Side-chain requirements of a minibinder for a Marispirochaeta prolyl isomerase

A surface that mixes exposed hydrophobic side chains with carboxylates poses a chemical problem: a binder must cover the former without stripping water from the latter, unless it supplies polar partners in return. The site studied here, on a peptidyl-prolyl cis-trans isomerase from Marispirochaeta, was such a surface. All structures and binding outcomes were computed predictions, and none was measured.

The target sequence was: MKIAQDTVVFIDYILNDGDGNLLEKSDREENFAYLHGYGQLPTKLEEALEGKEAGARVQVSLSPEEGFGDRDEKQIISVPRDRFPEDEEIVNGLQVEAETDHGHQVFTIIDIQDNTVTLDGNHPYAGVDLDFDVTVAQVRAATEEELDHGHVHTGDHHH

The starting 64-residue minibinder was: GENEIDKILRKKPPLEGVDLYVYDSEEKKYIAYKYIVGQLYSFEFPKELKDKVKPKLSDFELVQ

Backbone model:
Amino acid sequence: MKIAQDTVVFIDYILNDGDGNLLEKSDREENFAYLHGYGQLPTKLEEALEGKEAGARVQVSLSPEEGFGDRDEKQIISVPRDRFPEDEEIVNGLQVEAETDHGHQVFTIIDIQDNTVTLDGNHPYAGVDLDFDVTVAQVRAATEEELDHGHVHTGDHHH
Amino acid sequence: GENEIDKILRKKPPLEGVDLYVYDSEEKKYIAYKYIVGQLYSFEFPKELKDKVKPKLSDFELVQ
């Protein structure tokens, strides 16, 4: 079966930045599965997978514009240290969720001072060139339940 | 701005293969977060299952 709209696609992948540093690697024990045609992958990657079959290998490079955007300095904010739970240690690189006027947002701690913590609301790959190396493990039609829920079911009911 | 951050909800990563999880006390649920192919995914589970949950990739749903 070829990858098309409303197919479930199982992949193995490696994601590096433009300098060859490892960012992500798929689990050796469980393939990642996505529902094709719904923006669950970056657009350029999803387009490169269109029409491929099991066993295909696809290598795709994304600029920040094609990936997760440029860094936005407006997403870097400072908050008082007392906004953090008193009973928890915080370190640079730690991700936190915060309630904002625009809902919940994930931030990365990038600087910790005596009374002030600097949070980065940018996507972790903002401003990063991305190199995807993807192998298609399996392709099948999505079930009506998967289409209704907008996500893949890989348990006993979906093989 | 300072009025854009009302509350910070932080939890250490307690589960293998999860980047962050938070507790929502109003809904009495945990929310696990993970980046997959650069996209943010989440998986919600009830408080009662905290010590019994072993998330699989198939449990996660795309946030955006």

Each mutant was made from the best design so far, termed the reference, and compared with it. Below, numbered positions belong to the binder, while residues given by letter and number belong to the target.

The first mutant, G to M at position 1 with N to K at position 3, seemed no different as a binder when modelled with the target. Neither original residue had a steady contact to lose. The mutant could not be placed with confidence, and the starting design remained the reference.

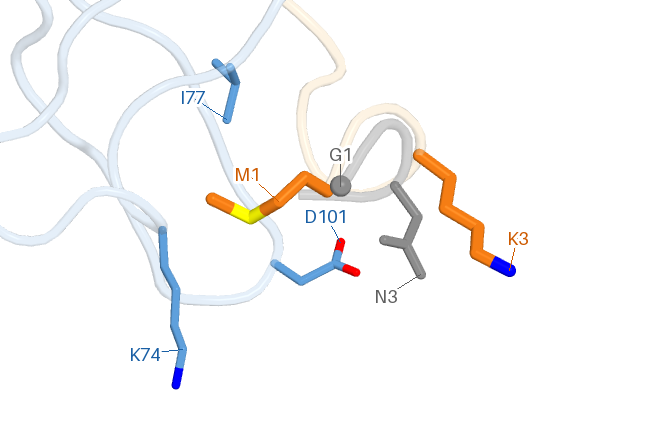
The substitutions at positions 1 and 3 are shown with target K74, I77 and D101, with old side chains gray, new ones orange and target residues blue. Each close-up shows one of several predicted models, with close polar atoms joined by dashes; some don't hold up in repeat predictions, and the text doesn't count them.

Substituting I to W at position 5, G to N at position 38 and E to H at position 61 reduced predicted binding. The isoleucine had rested against I77, V79, A98 and F107, the glycine backbone had hydrogen-bonded to E24 and H123, and the glutamate had touched H151. Either enlargement, at position 5 or 38, might have caused crowding, but no reliable pose emerged.

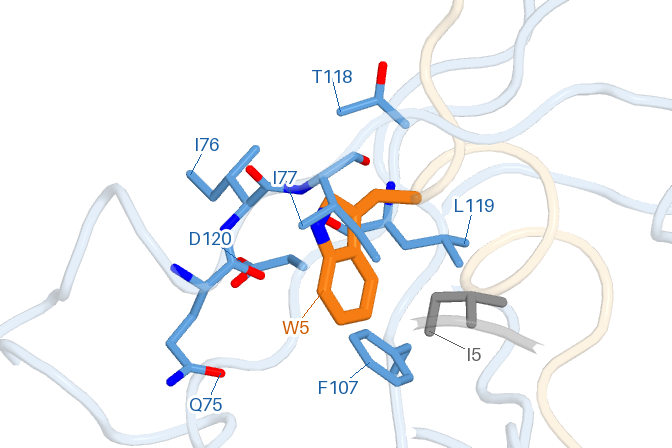
I to W at position 5 is overlaid on the earlier pose near target I77, F107 and L119.

A mutant carrying L to E at position 20, Y to S at position 41 and E to D at position 61 was predicted to be inferior to the reference. Its placement was uncertain. The leucine had covered Q95, V96 and V106, and the tyrosine had met F32, so lost hydrophobic contact was a plausible cause.

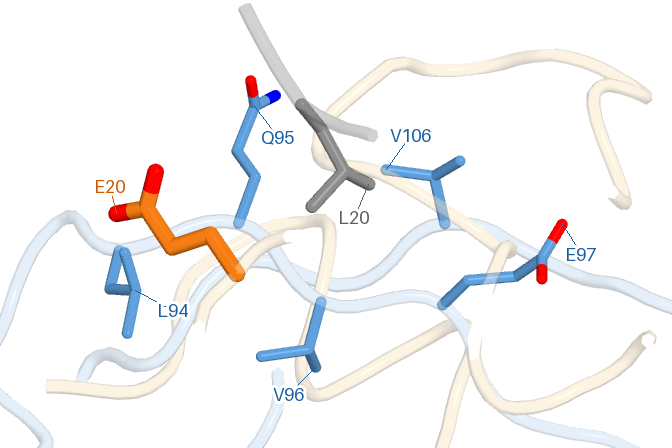
L to E at position 20 is overlaid on the earlier pose beside target Q95, V96 and V106.

In this binder, R to S at position 10 with Y to L at position 35 left computed binding about the same. The arginine had formed a salt bridge with E88, and the tyrosine had lain against H123 and P124. Neither appeared indispensable, although the mutant's pose was unresolved. The pair was not retained.

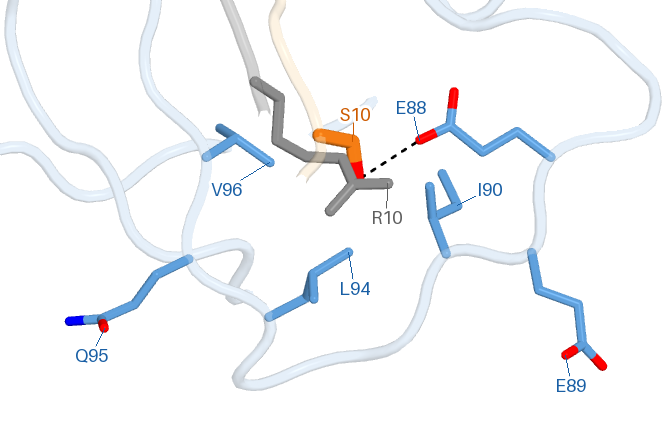
R to S at position 10 is shown with target E88, E89 and L94.

L to F at position 9 with Y to G at position 35 was expected to weaken the complex. Position 9 had bonded to E97 through its backbone, as phenylalanine also could. Glycine, unlike the leucine just tried, offered H123 and P124 no side chain and may have loosened the binder's strand. With no dependable pose, this remained conjecture.

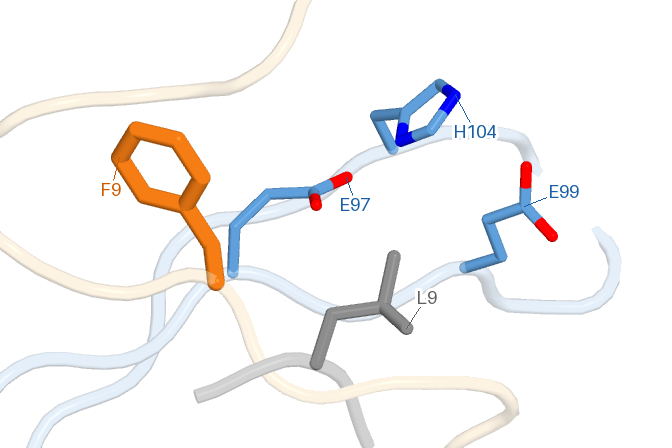
L to F at position 9 is shown with target E97, E99 and H104.

The predicted effect of V to A at position 37 with E to K at position 61 was to weaken binding. The valine had sat among Y13, F32, L41 and F132, a largely aromatic pocket that alanine would probably underfill. The model gave no trustworthy arrangement, and the charge reversal near H151 could also have contributed.

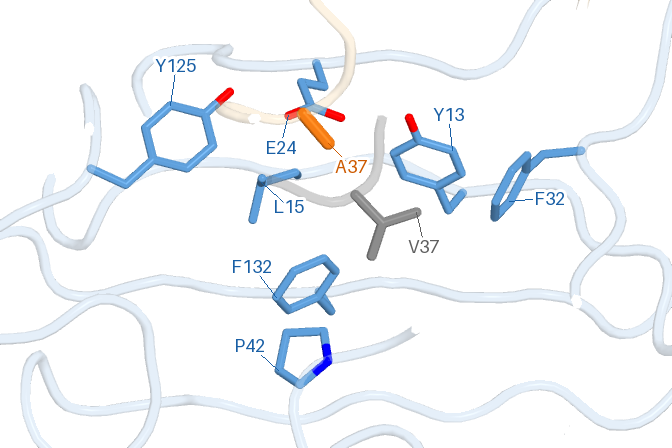
V to A at position 37 is overlaid on the earlier pose among target Y13, F32 and F132.

Modelled with the target, the mutant bearing V to E at position 22 and G to I at position 38 appeared a weaker binder, and its pose was undetermined. The valine had adjoined E97, which would tend to repel a glutamate. Isoleucine, like asparagine earlier, may also have obstructed the close backbone approach to E24 and H123.

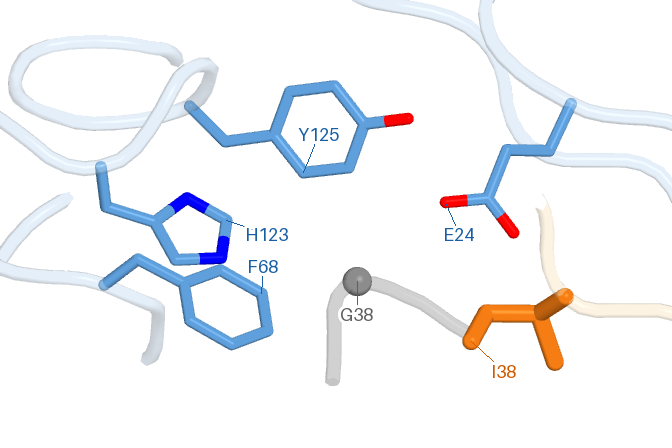
G to I at position 38 is overlaid on the earlier pose near target E24, F68 and H123.

N to K at position 3 with Q to M at position 39 boosted predicted binding, and this mutant became the reference. Position 3, previously free, now lay against I77, T100 and F107, while position 5 lost its contacts with I77, R83 and F107. Methionine kept the glutamine's contact with F68 and added L41 and P42, suitable partners for a flexible nonpolar chain. The lysine had brought no gain in the first mutant, but its partner substitution differed there.

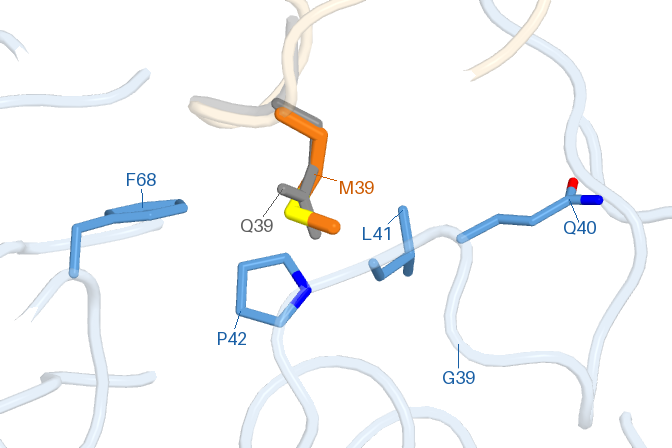
Q to M at position 39 is shown with target L41, P42 and F68.

Set against this reference, K to R at position 11 with Y to F at position 21 was predicted to be far superior, and both were carried forward. The lysine had lacked a steady contact, whereas arginine lay along E88, L94 and V96 and hydrogen-bonded to the Q95 backbone, with its own backbone bonding to E88. Position 21 stayed out of contact, making the arginine's long chain and polar tip the likelier explanation. However, the pose also shifted, pairing position 4 with D101 and returning position 5 to I77 and R83.

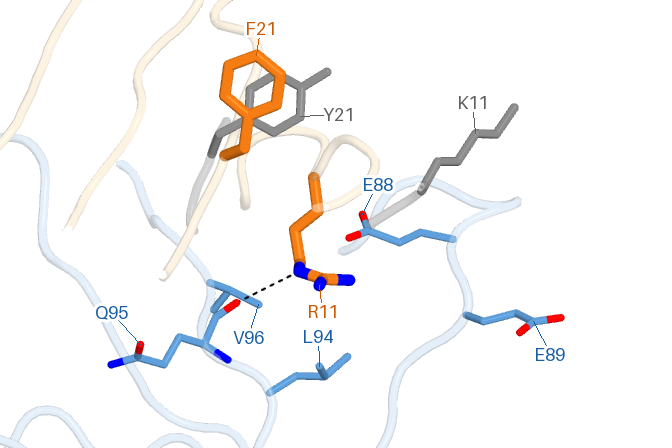
The substitutions at positions 11 and 21 are shown with target E88, L94, Q95 and V96, with the old binder overlaid on the new pose.

M to L at position 39 with L to Y at position 57 did not appreciably alter modelled binding, and the reference stood. Leucine kept Q40, L41 and F68 but lost P42. Tyrosine preserved the contacts with E30 and F32 while reaching D27 and N31. These changes may have cancelled, or mattered little.

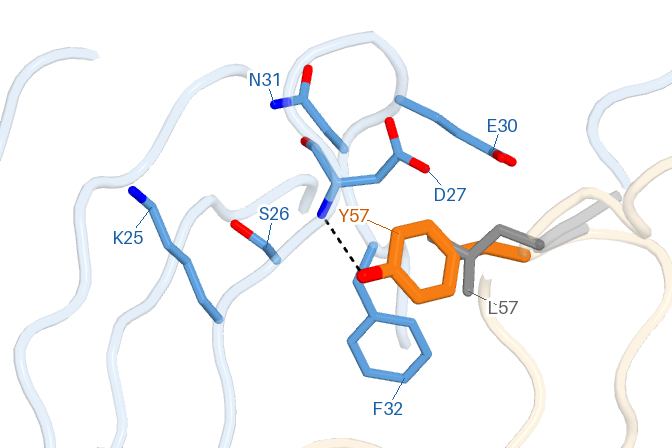
L to Y at position 57 is shown with target D27, E30, N31 and F32.

E to K at position 4 with D to L at position 6 was expected to weaken the complex greatly. The original residues had paired, backbone to backbone, with D101 and E99 respectively; their replacements only grazed E99 and R83. Position 7 also lost its salt bridge to E99, although position 10 gained one to E88. Removing acids near an acidic surface apparently could not compensate for lost strand pairing.

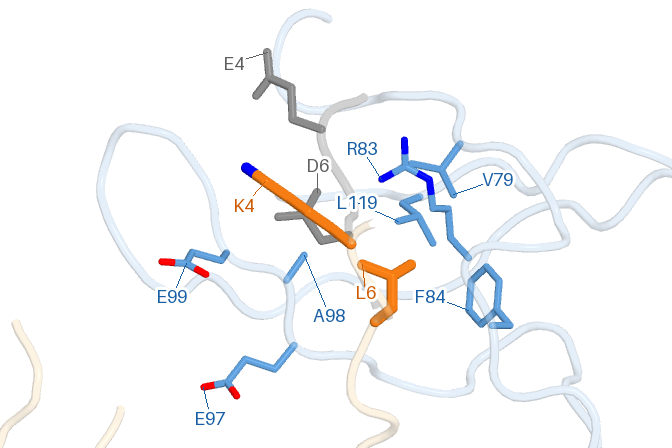
The substitutions at positions 4 and 6 are shown with target R83, E97 and E99, with the old binder overlaid on the new pose.

What I to R at position 8 and L to K at position 9 did to computed binding was to weaken it severely. The isoleucine had nestled among R83, F84, V96 and A98, and the two backbones had paired with R83 and E97. Neither new residue held a steady contact, and the pose moved. Charge was probably unwelcome in the largely nonpolar recess at position 8.

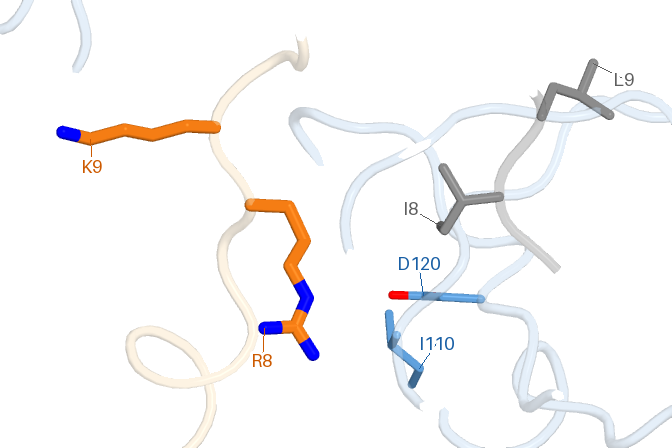
The substitutions at positions 8 and 9 are shown with target I110 and D120, with the old binder overlaid on the new pose.

The mutant with I to F at position 36 and K to Y at position 56 seemed a much weaker binder in the model and could not be reliably positioned. The isoleucine had fitted against Y13 and F32, whereas the lysine had only brushed E30. A rigid ring at position 36 may have been too large, though the pair was not separated.

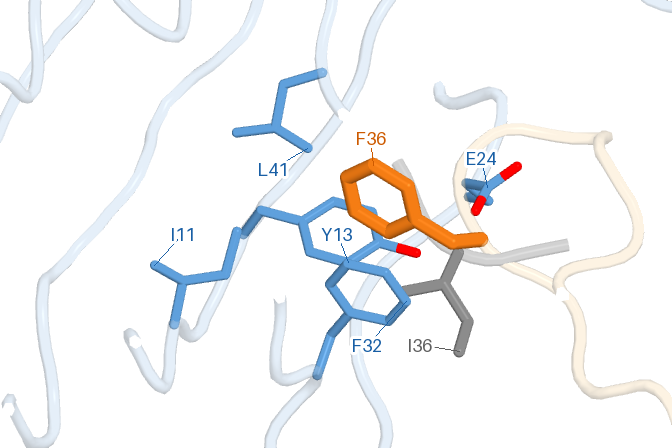
I to F at position 36 is shown with target Y13, F32 and L41.

L to P at position 15 with M to Q at position 39 improved predicted binding and gave a new reference. Position 15 had no steady contact before or after, and the restored glutamine merely skimmed the methionine's former partners. Elsewhere, position 5 gained T100 and position 37 gained F32, while other contacts lapsed. Proline may have stiffened its loop, but the contacts offered no clear explanation.

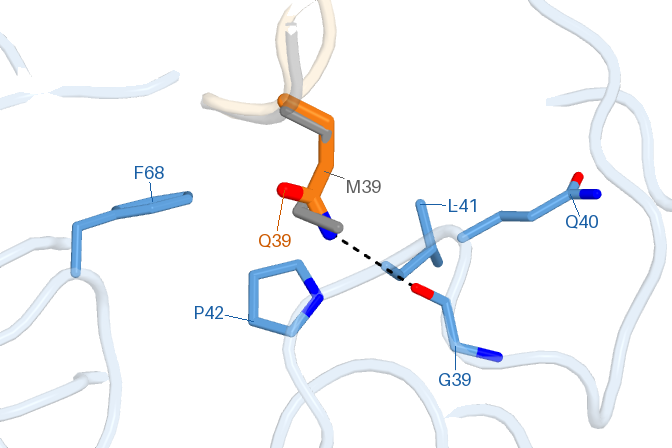
M to Q at position 39 is shown with target Q40, L41, P42 and F68.

Compared with that design, I to L at position 8 with I to A at position 31 was predicted to be far inferior. Leucine still touched R83, F84 and A98 but lost V96 and the backbone bond to R83, and position 4 parted from D101. Alanine gave up only a marginal contact with E97. Isoleucine's β-branched shape may therefore have mattered at position 8, although alanine could also have destabilized the binder's fold.

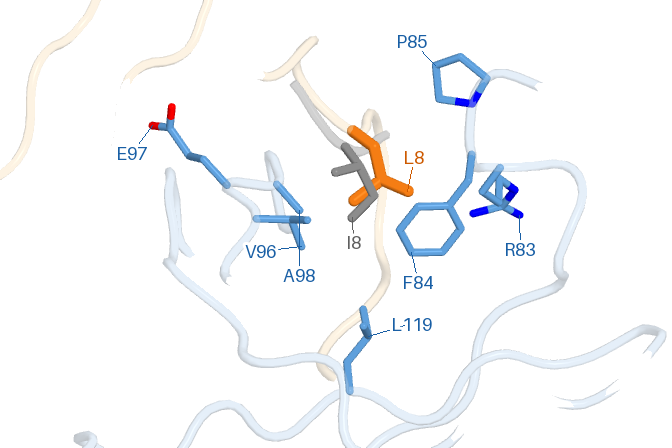
I to L at position 8 is shown with target R83, F84, V96 and A98.

E to K at position 4, I to V at position 31 and L to M at position 62 together raised modelled binding, and all were kept. Contacts changed little: position 4 retained its backbone bonds to D101, position 31 still grazed E97, and position 62 still met Q40. Lysine plausibly relieved repulsion from D101. Its presence here suggested that the earlier loss at positions 4 and 6 owed more to the leucine, though the background had changed.

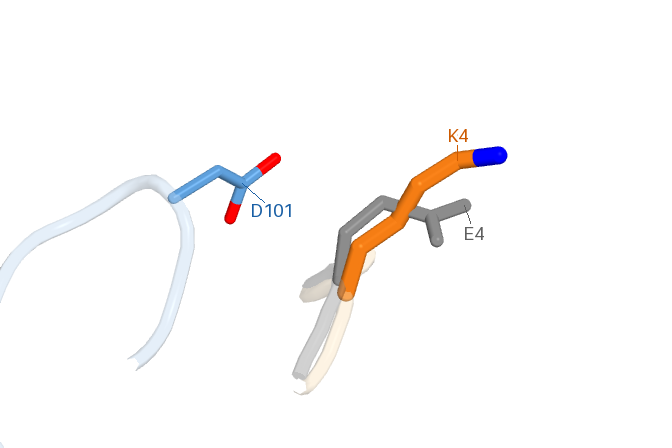
E to K at position 4 is shown beside target D101.

I to Y at position 8 with E to N at position 61 was expected to weaken the complex sharply. Tyrosine kept none of the isoleucine's contacts, and positions 4, 5 and 11 also lost interactions. Since position 61 had no steady contact in either form, the likelier cause was a ring too bulky for the recess.

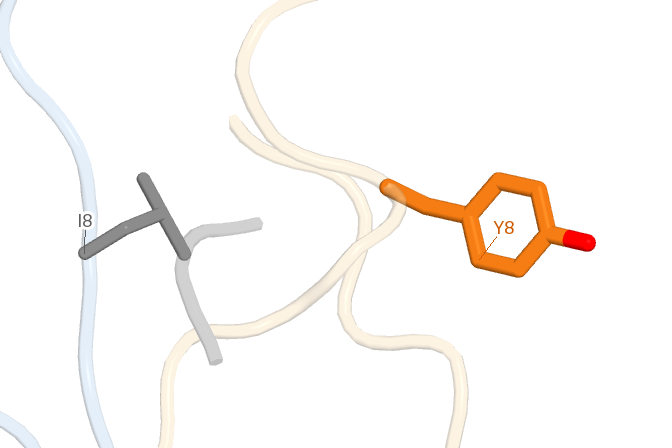
I to Y at position 8 is shown with the old binder overlaid on the new pose and no target residue near enough to draw.

The computed effect of I to H at position 8 with S to H at position 58 was weaker binding. The histidine at position 8 touched R83 and bonded to the D82 backbone, while position 9 took over F84, V96 and the pairing with R83. The strand seemed to have slipped, letting leucine fill the recess at the cost of position 4's bonds to D101. Position 58, formerly brushing T154, gained hydrogen bonds to E30, apparently insufficient compensation.

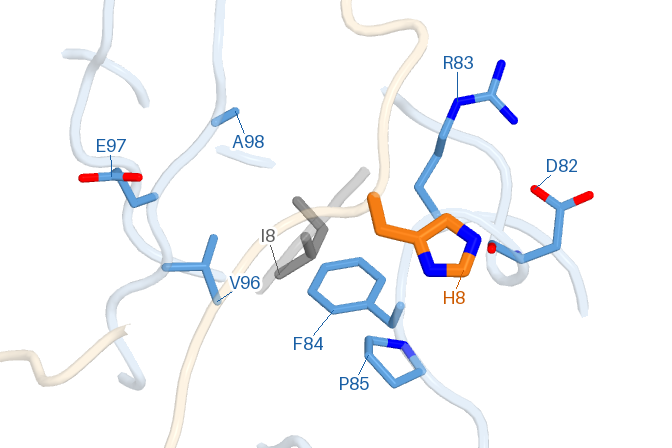
I to H at position 8 is shown with target D82, R83, F84 and V96.

With L to Q at position 40 and L to I at position 57, the modelled mutant appeared a far weaker binder, with no well-defined pose. The leucines had contacted V106 and the E30 and F32 pair, respectively. Glutamine would cover V106 poorly, and branching near the backbone might have hindered position 57, where tyrosine had been accommodated.

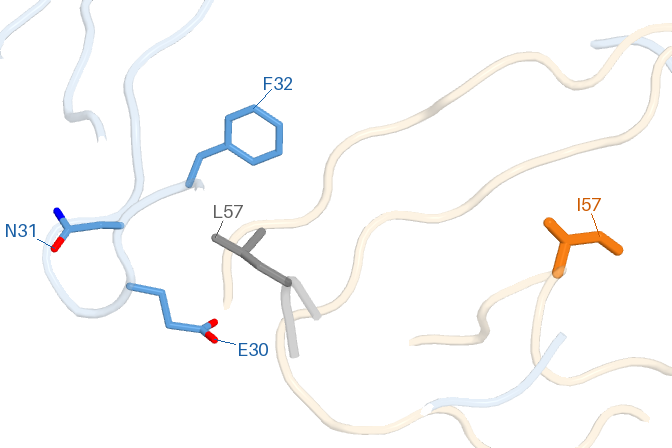
L to I at position 57 is overlaid on the earlier pose near target E30, N31 and F32.

The best design was therefore the reference established by the substitutions at positions 4, 31 and 62, and it was predicted to bind far better than the start, with a confidently modelled interface. It also carried lysine at position 3, arginine at 11, proline at 15 and phenylalanine at 21.

Its sequence was: GEKKIDKILRRKPPPEGVDLFVYDSEEKKYVAYKYIVGQLYSFEFPKELKDKVKPKLSDFEMVQ

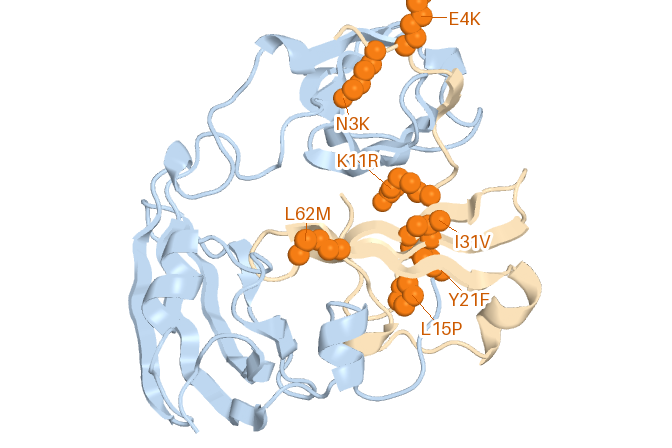
The final complex is shown with the target pale blue, the binder pale orange and side chains differing from the start as orange spheres.

Overall, the predictions favored a binder whose positions 4 to 9 paired through the backbone with the target's E97 to D101 stretch and R83. Isoleucine at position 5 covered the patch around V79 and F107, and isoleucine at position 8 filled the recess by F84 and V96; every mutant replacing either fared worse. The favored neighbors were lysine at position 4, aspartate at 6 and arginine at 11, the last beside E88 and L94. A second anchor placed isoleucine, valine and glycine at positions 36 to 38 against the aromatic pocket, E24 and H123, supported by leucines at positions 20 and 40 near V106. Because substitutions were always combined, individual assignments remained inferences. On that basis, the predictions argued against charge or altered shape at position 8, added bulk at 5, 36 or 38, a smaller side chain at 37, and polar or acidic replacements at 20, 22 and 40.